The target is a globin from Pannonibacter: MTLYIELGGRSVIERAVRQVVNARSGSQSGISGMFTPQQIAQASEDLTEFLTFLFGGSPFYEGPAIHQSFSCLCTSHAAFDEVRDLFTRELTLRPQAAGLRPQVHAALEQIRHHAVRQPHPARAQERPQFQARSF

The starting design is a 70-residue minibinder: MSLKDKVIEHYQSMSEEEKEERFKKMMEKHPDKVIKVLKSGNEEALEVILALPPGSPDDLIDMIIELVKQ

Computed backbone of the complex, before any changes:
Amino acid sequence: MTLYIELGGRSVIERAVRQVVNARSGSQSGISGMFTPQQIAQASEDLTEFLTFLFGGSPFYEGPAIHQSFSCLCTSHAAFDEVRDLFTRELTLRPQAAGLRPQVHAALEQIRHHAVRQPHPARAQERPQFQARSF
Amino acid sequence: MSLKDKVIEHYQSMSEEEKEERFKKMMEKHPDKVIKVLKSGNEEALEVILALPPGSPDDLIDMIIELVKQ
């Protein structure tokens, strides 16, 4: 049985994402004011798909880069601490899921350095689509 | 069941034809990661990278390989 099923499936993840996004939109971190409602909605869908994969609800994830989906929530390790704790609480609100908090916390902690991209020496640079290949 | 176990289970359910086609596509899209995994000799890392769709983002592929090596 996957953590996804034990947490209550997609509806629980969707609700948790909505609550965390809402909390960060009102945050003094300041990053929420730089995103349109459409960008926030897209990031919410992407986060839902990523967490579905992370908790074993799907064997696949084809969404955007992890750090791209998290950029509307946090860009620092301190902000990630808050986001991690908010997700852990929101995902385990049901009494039956309270015992899963250590597992949820650990899973989110494992992806920290992918969620928080540090200074980006290539951020002003578009990634080349060119790749040298031999047949 | 862990994420690693879920991804490896999916790979093991694939036919040999699907595995071969996935290797070709992953080698085309992510040659540096496939070559690095092959050189490492880590069988689970190879299974994981071949289970993922070629459209998987770079940092997700890196994340799952890290999880397998731990």

The site centers on a target loop running from G56 to A65, together with nearby helical residues including F50, F53, L54, I66, H67, I111 and H114. The binder meets it with helix 1, helix 5 and the loop leading into helix 5. All structures and binding effects here are computed, and experiments would be needed to confirm them. Each mutant is made from, and compared with, the best sequence so far, called the working design.

## Mutant 1: D59L

Binder D59, in helix 5, rests against target A65 and I66 and hydrogen-bonds to the backbone of I66 and H67. The leucine mutant is predicted to bind much more weakly, with no reliable bound structure. Leucine's side chain cannot make those hydrogen bonds, which probably explains the loss.

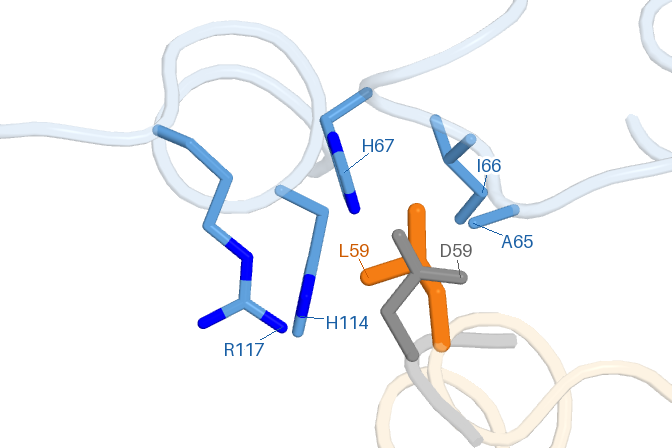
D59L overlaid on the earlier pose near target A65, I66 and H67, with the old side chain gray, the new one orange and target residues blue. Throughout, dashed lines are the polar contacts of just the one model drawn; the text counts only contacts that most of the models share.

## Mutant 2: G55L and P57G

In the binder loop before helix 5, G55 grazes target E62, while P57 lies against target Y61, P64 and A65. The calculation strongly disfavors this pair and cannot place the binder with confidence. Losing proline may remove both packing and rigidity, and leucine may not suit a glycine's backbone shape, but their effects cannot be separated.

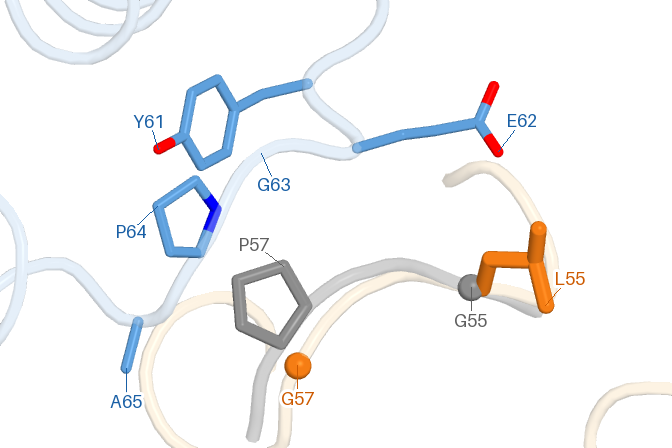
G55L and P57G overlaid on the earlier pose, beside target Y61 through A65.

## Mutant 3: D59A

This substitution trims the binder aspartate that hydrogen-bonds to the target backbone at I66 and H67. It is expected to reduce affinity sharply, and the binding geometry becomes uncertain. Since a small nonpolar residue fares poorly just as a larger one does, the missing carboxylate is a likelier cause than crowding.

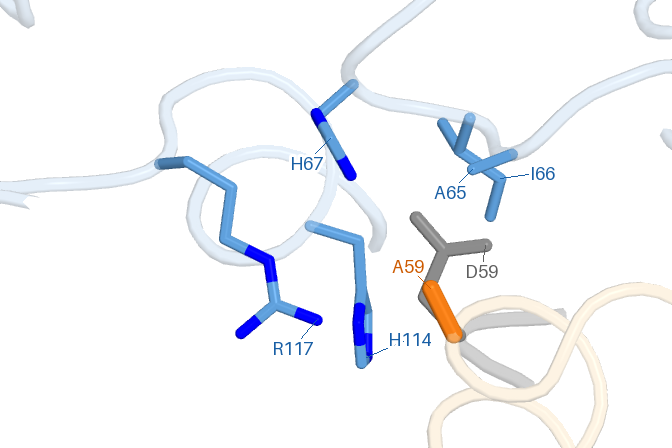
D59A superimposed on the earlier pose, with target A65, I66 and H67.

## Mutant 4: L52M

Binder loop residue L52 makes only glancing contact with target F53 and P59. With methionine there, the design is predicted to bind far worse, and no convincing complex emerges. Such light contacts do not explain the result, though branched leucine may help hold the binder's loop in shape.

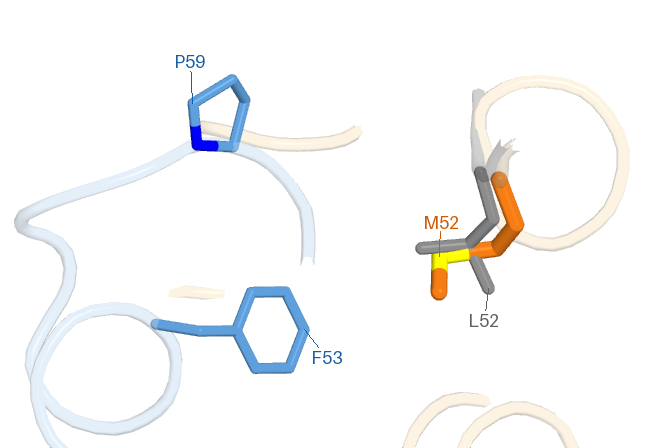
L52M beside target F53 and P59.

## Mutant 5: P53R and L60A

Binder P53 sits in the loop against target F60 and E62, and L60 in helix 5 touches target F50, F53 and Y61. The double mutant is predicted to bind more tightly and becomes the working design.

R53 keeps both of proline's neighbors and adds a salt bridge to target E62, while A60 retains only target Y61. Packing also shifts elsewhere: binder V7 moves from target F53 to P59, binder L52 settles against target F53, and binder M1 reaches target T2. The charge pair is a plausible source of the gain, but the smaller residue at position 60 could also let the binder seat better.

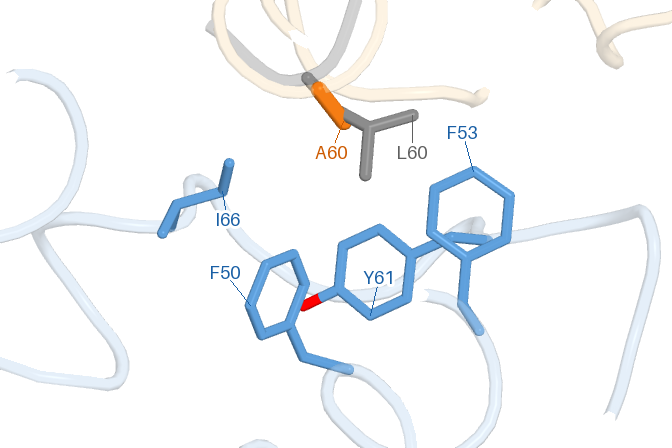
L60A among target F50, F53, Y61 and I66.

## Mutant 6: R53D

Binder R53 lies against target F60 and pairs with target E62. Reversing its charge is heavily disfavored by the calculation, leaving no dependable pose. Aspartate removes the salt bridge and probably repels the glutamate as well.

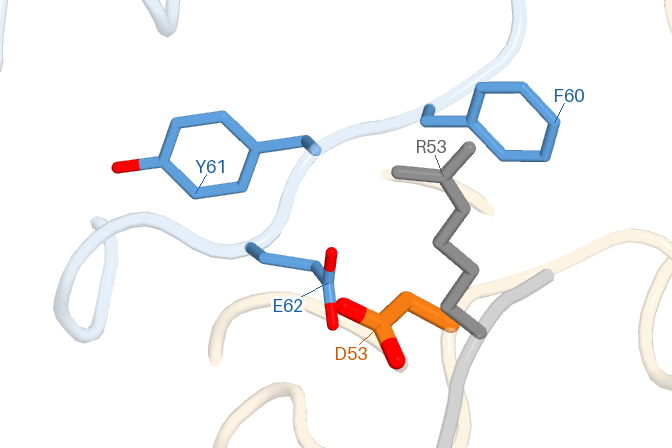
R53D overlaid on the earlier pose, near target F60, Y61 and E62.

## Mutant 7: H10N and R53M

In the working design, H10 of helix 1 touches target P59 and F60, and R53 engages target F60 and E62. This mutant is predicted to bind more weakly. N10 reaches only P59, while M53 keeps both neighbors without the salt bridge. A new hydrogen bond from the binder's G55 backbone to target E62 apparently does not make up the difference, and either substitution could be responsible.

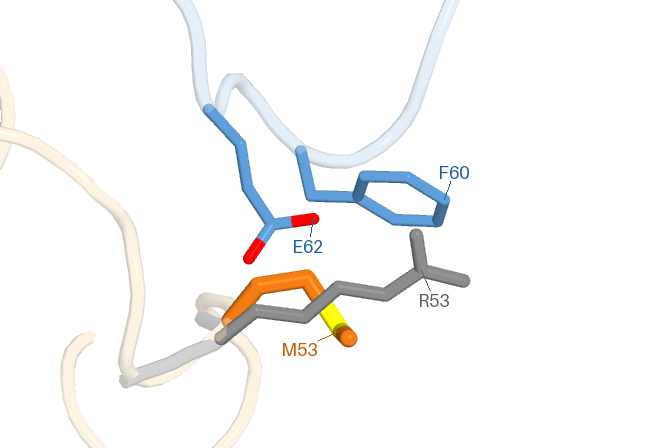
R53M next to target F60 and E62.

## Mutant 8: L3R

Binder L3, at the start of helix 1, nestles against target F53 and L54. Arginine is expected to reduce affinity greatly, and the model finds no trustworthy arrangement for it. A long, charged side chain is probably a poor match for this hydrophobic patch.

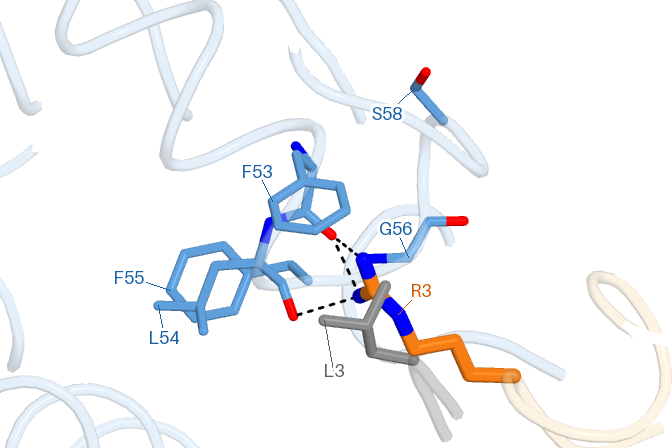
Binder L3R near target F53, L54 and S58.

## Mutant 9: K6M and L52W

Binder K6, in helix 1, contacts target S58 and P59, and binder L52 leans on target F53. The pair is predicted to bind much worse. Both new residues keep those partners, with M6 adding target G56 and W52 adding target F60. However, binder M1 loses target T2, and binder H10 loses target P59. The substitutions may nudge helix 1 out of place, so extra local contact need not mean a better interface.

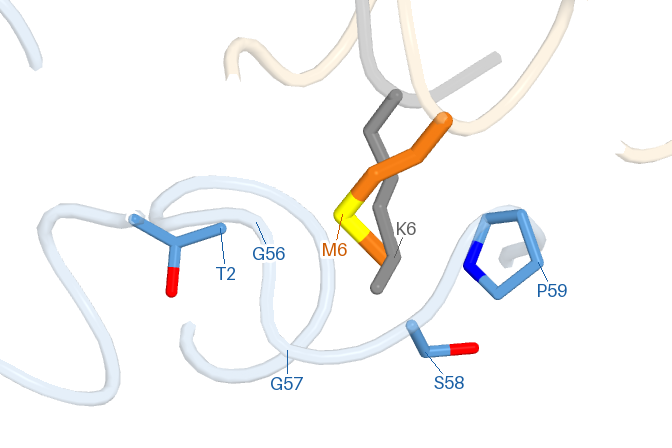
K6M alongside target G56, S58 and P59.

## Mutant 10: L3F

Here an aromatic ring replaces the binder leucine that meets target F53 and L54. The calculation disfavors it by a wide margin and gives no clear binding mode. Hydrophobicity alone seems insufficient here, perhaps because the ring is too bulky for the space.

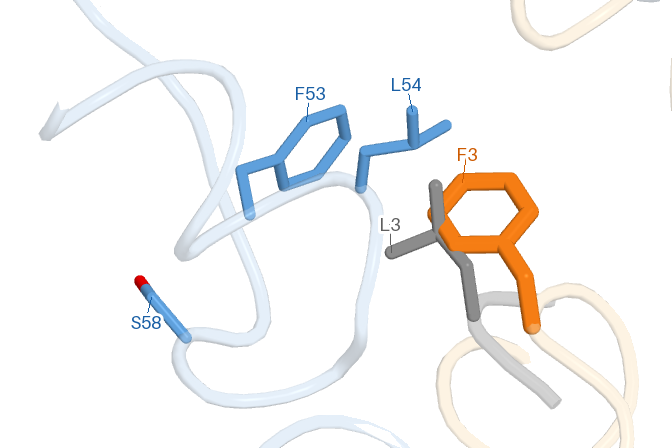
Binder L3F with target F53, L54 and S58.

## Mutant 11: H10A

The ring of binder H10 spans target P59 and F60. Cutting it back to alanine is predicted to make binding much weaker. A10 still touches P59 but no longer reaches F60, and binder K6 loses target S58. This suggests that histidine's reach helps seat helix 1 on the target loop.

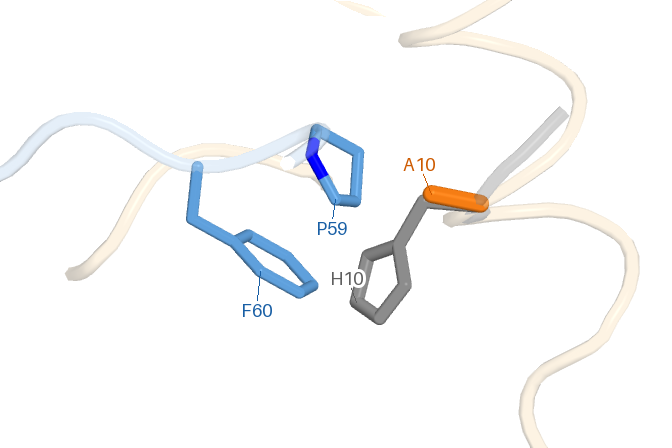
H10A near target P59 and F60, with the old binder overlaid on the new pose.

## Mutant 12: D59M and I64H

Both positions are in binder helix 5. D59 touches target A65 and I66 and hydrogen-bonds to the I66 and H67 backbone and the H67 side chain, whereas I64 only brushes target F53. Together the substitutions are expected to reduce affinity severely, and the complex is poorly defined. Losing the aspartate could suffice, as in D59L and D59A, though a polar histidine may also disturb the binder's own packing.

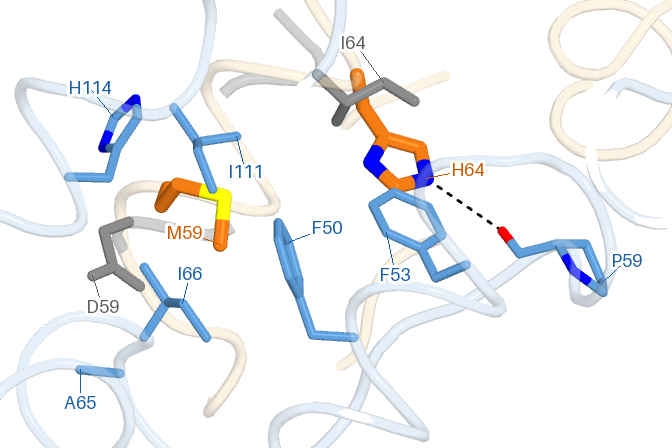
D59M and I64H with target F53, A65 and I66.

## Mutant 13: H10S and R53L

Binder H10 and R53 both contact target F60, with H10 also touching P59 and R53 pairing with E62. The mutant is predicted to bind worse. S10 keeps only P59, and L53 touches F60 and E62 without a charge pair. The binder's G55 backbone gains a hydrogen bond to E62, while binder P57 loses target G63.

As in mutant 7, the lost ring contact and salt bridge are likely causes. Both double mutants suffer less than H10A alone, so the effects may not simply add.

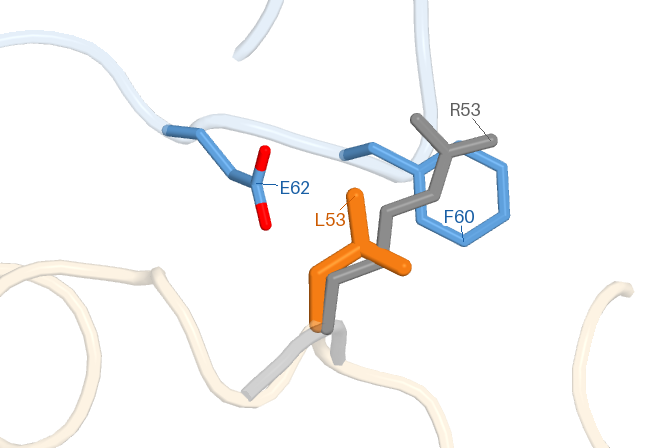
R53L near target F60 and E62, with the old binder superimposed on the new pose.

## Mutant 14: M63T

From helix 5, binder M63 reaches into a pocket formed by target F50, F53, L54, I66, I111 and H114. Threonine is strongly disfavored by the calculation, with no credible docked structure. It is probably too short and polar to fill this largely hydrophobic pocket, and it is also less suited to a helix.

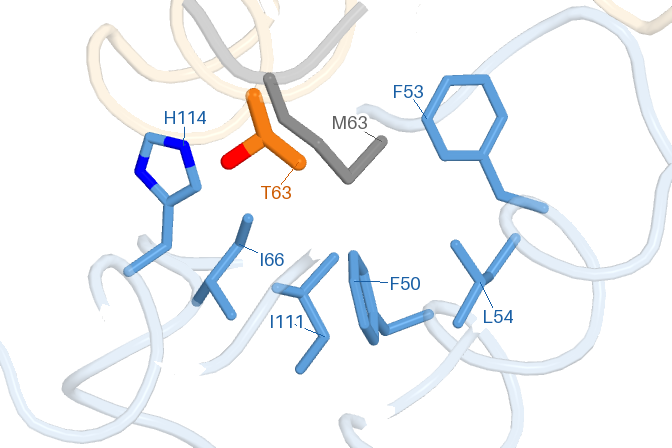
M63T overlaid on the earlier pose, among target F50, F53, L54, I66, I111 and H114.

## Mutant 15: A51G

Binder A51, in helix 4, has only marginal contact with target F60. Glycine is expected to enhance affinity, and it joins the working design. G51 merely skims target P59 and F60, and binder P57 loses target G63, so the contacts offer no clear explanation. Added backbone freedom may help the following binder loop settle.

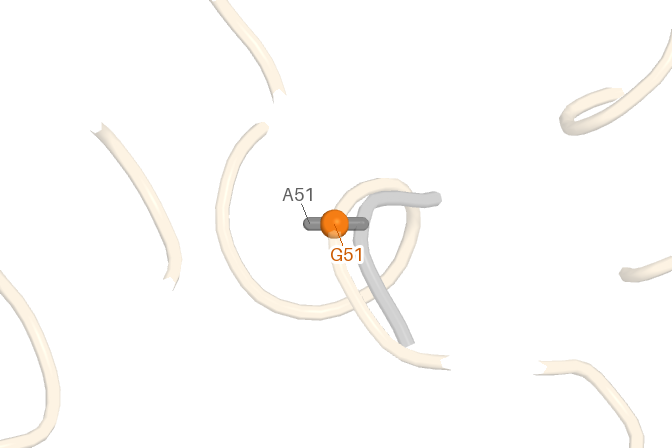
A51G, with no target residue close enough to be drawn.

## Mutant 16: L3I

Binder L3, which touches target F53 and L54, is exchanged for its isomer. The mutant is predicted to bind more tightly, so I3 is carried forward. Isoleucine keeps F53 but gives up L54. Taken with L3R and L3F, this suggests a preference for a medium-sized aliphatic residue, though the contacts do not show why isoleucine outranks leucine.

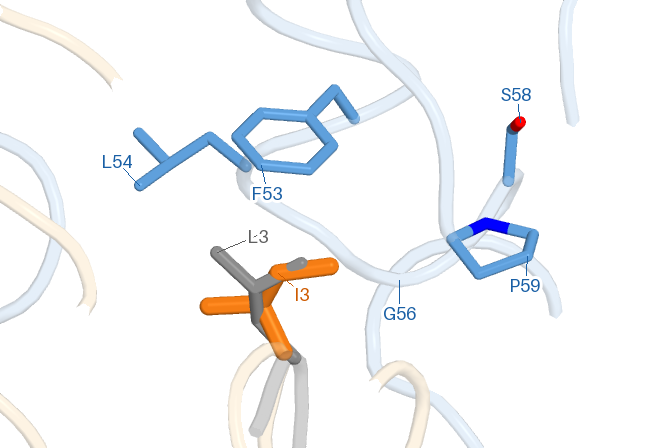
Binder L3I beside target F53, L54 and P59.

## Mutant 17: R53M

Binder R53, the partner of target F60 and E62, now changes to methionine with no accompanying substitution. The result is predicted to bind far more weakly, and its placement is uncertain. Methionine is long but uncharged, which points to the salt bridge as important. The penalty exceeds that of mutant 7, possibly because the surrounding sequence differs.

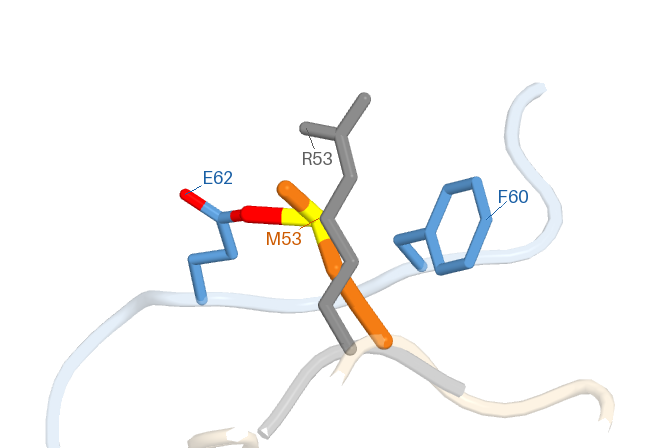
R53M with target F60 and E62.

## Mutant 18: K6R

Binder K6 rests on target P59 in the working design. Arginine preserves the charge but is expected to reduce affinity greatly, and no well-defined complex results. Its broader tip may fit poorly against the target loop, although the contacts cannot establish that.

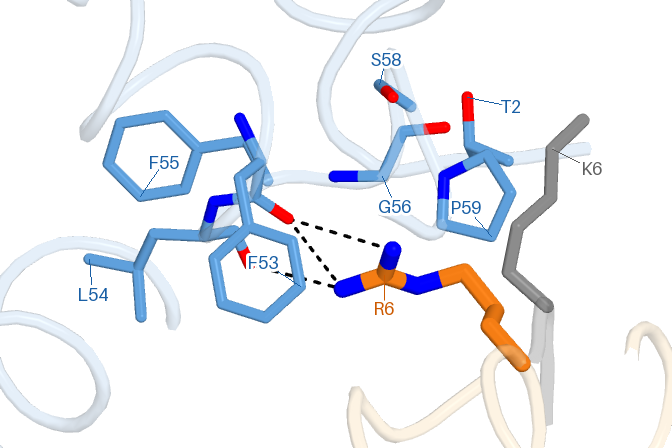
K6R near target G56, S58 and P59.

## Mutant 19: D58V

Binder D58, at the start of helix 5, has no persistent contact with the target. The valine mutant is predicted to bind much worse and cannot be positioned reliably. Lost contacts do not account for this. Aspartate often stabilizes a helix's first turn, so valine may distort the segment that presents binder D59.

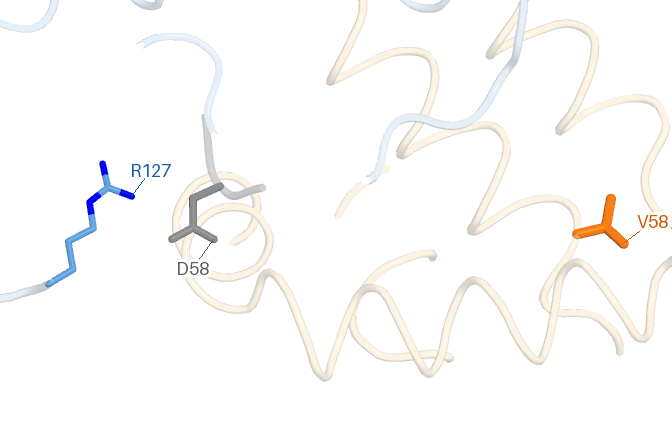
D58V overlaid on the earlier pose, with target R127.

## The best design and what the target wants

Mutant 16 is the best overall, carrying L3I, A51G, P53R and L60A. It is predicted to bind far better than the starting design, and its interface is modelled with confidence.

Its sequence is: MSIKDKVIEHYQSMSEEEKEERFKKMMEKHPDKVIKVLKSGNEEALEVILGLRPGSPDDAIDMIIELVKQ

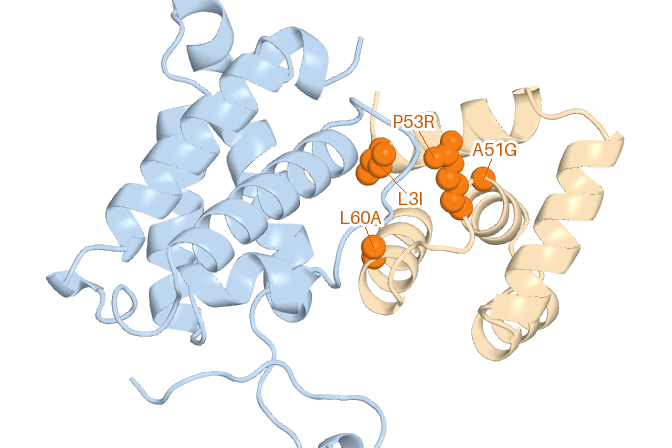
The final complex, with the target pale blue, the binder pale orange and side chains that differ from the start as orange spheres.

The predictions favor two polar anchors on the binder: an aspartate at 59, hydrogen-bonded to the target backbone at I66 and H67, and an arginine at 53, paired with target E62. They also favor closely fitted packing, with methionine at 63 in the pocket around target F50 and I111, isoleucine at 3 against target F53, lysine at 6 on target P59, and histidine at 10 across target P59 and F60.

Around these, the calculation prefers binder G51, L52 and D58, possibly for their effect on local shape. Binder G55, P57 and A60 also belong to the favored design, though none is tested alone.

The predictions argue against nonpolar residues at binder position 59, removing or reversing the charge at 53, shortening 10 or 63, and placing arginine or an aromatic ring at 3. Even L52M and K6R are strongly disfavored, so a binder for this site appears to need matching side-chain shape as well as suitable charge and hydrophobicity.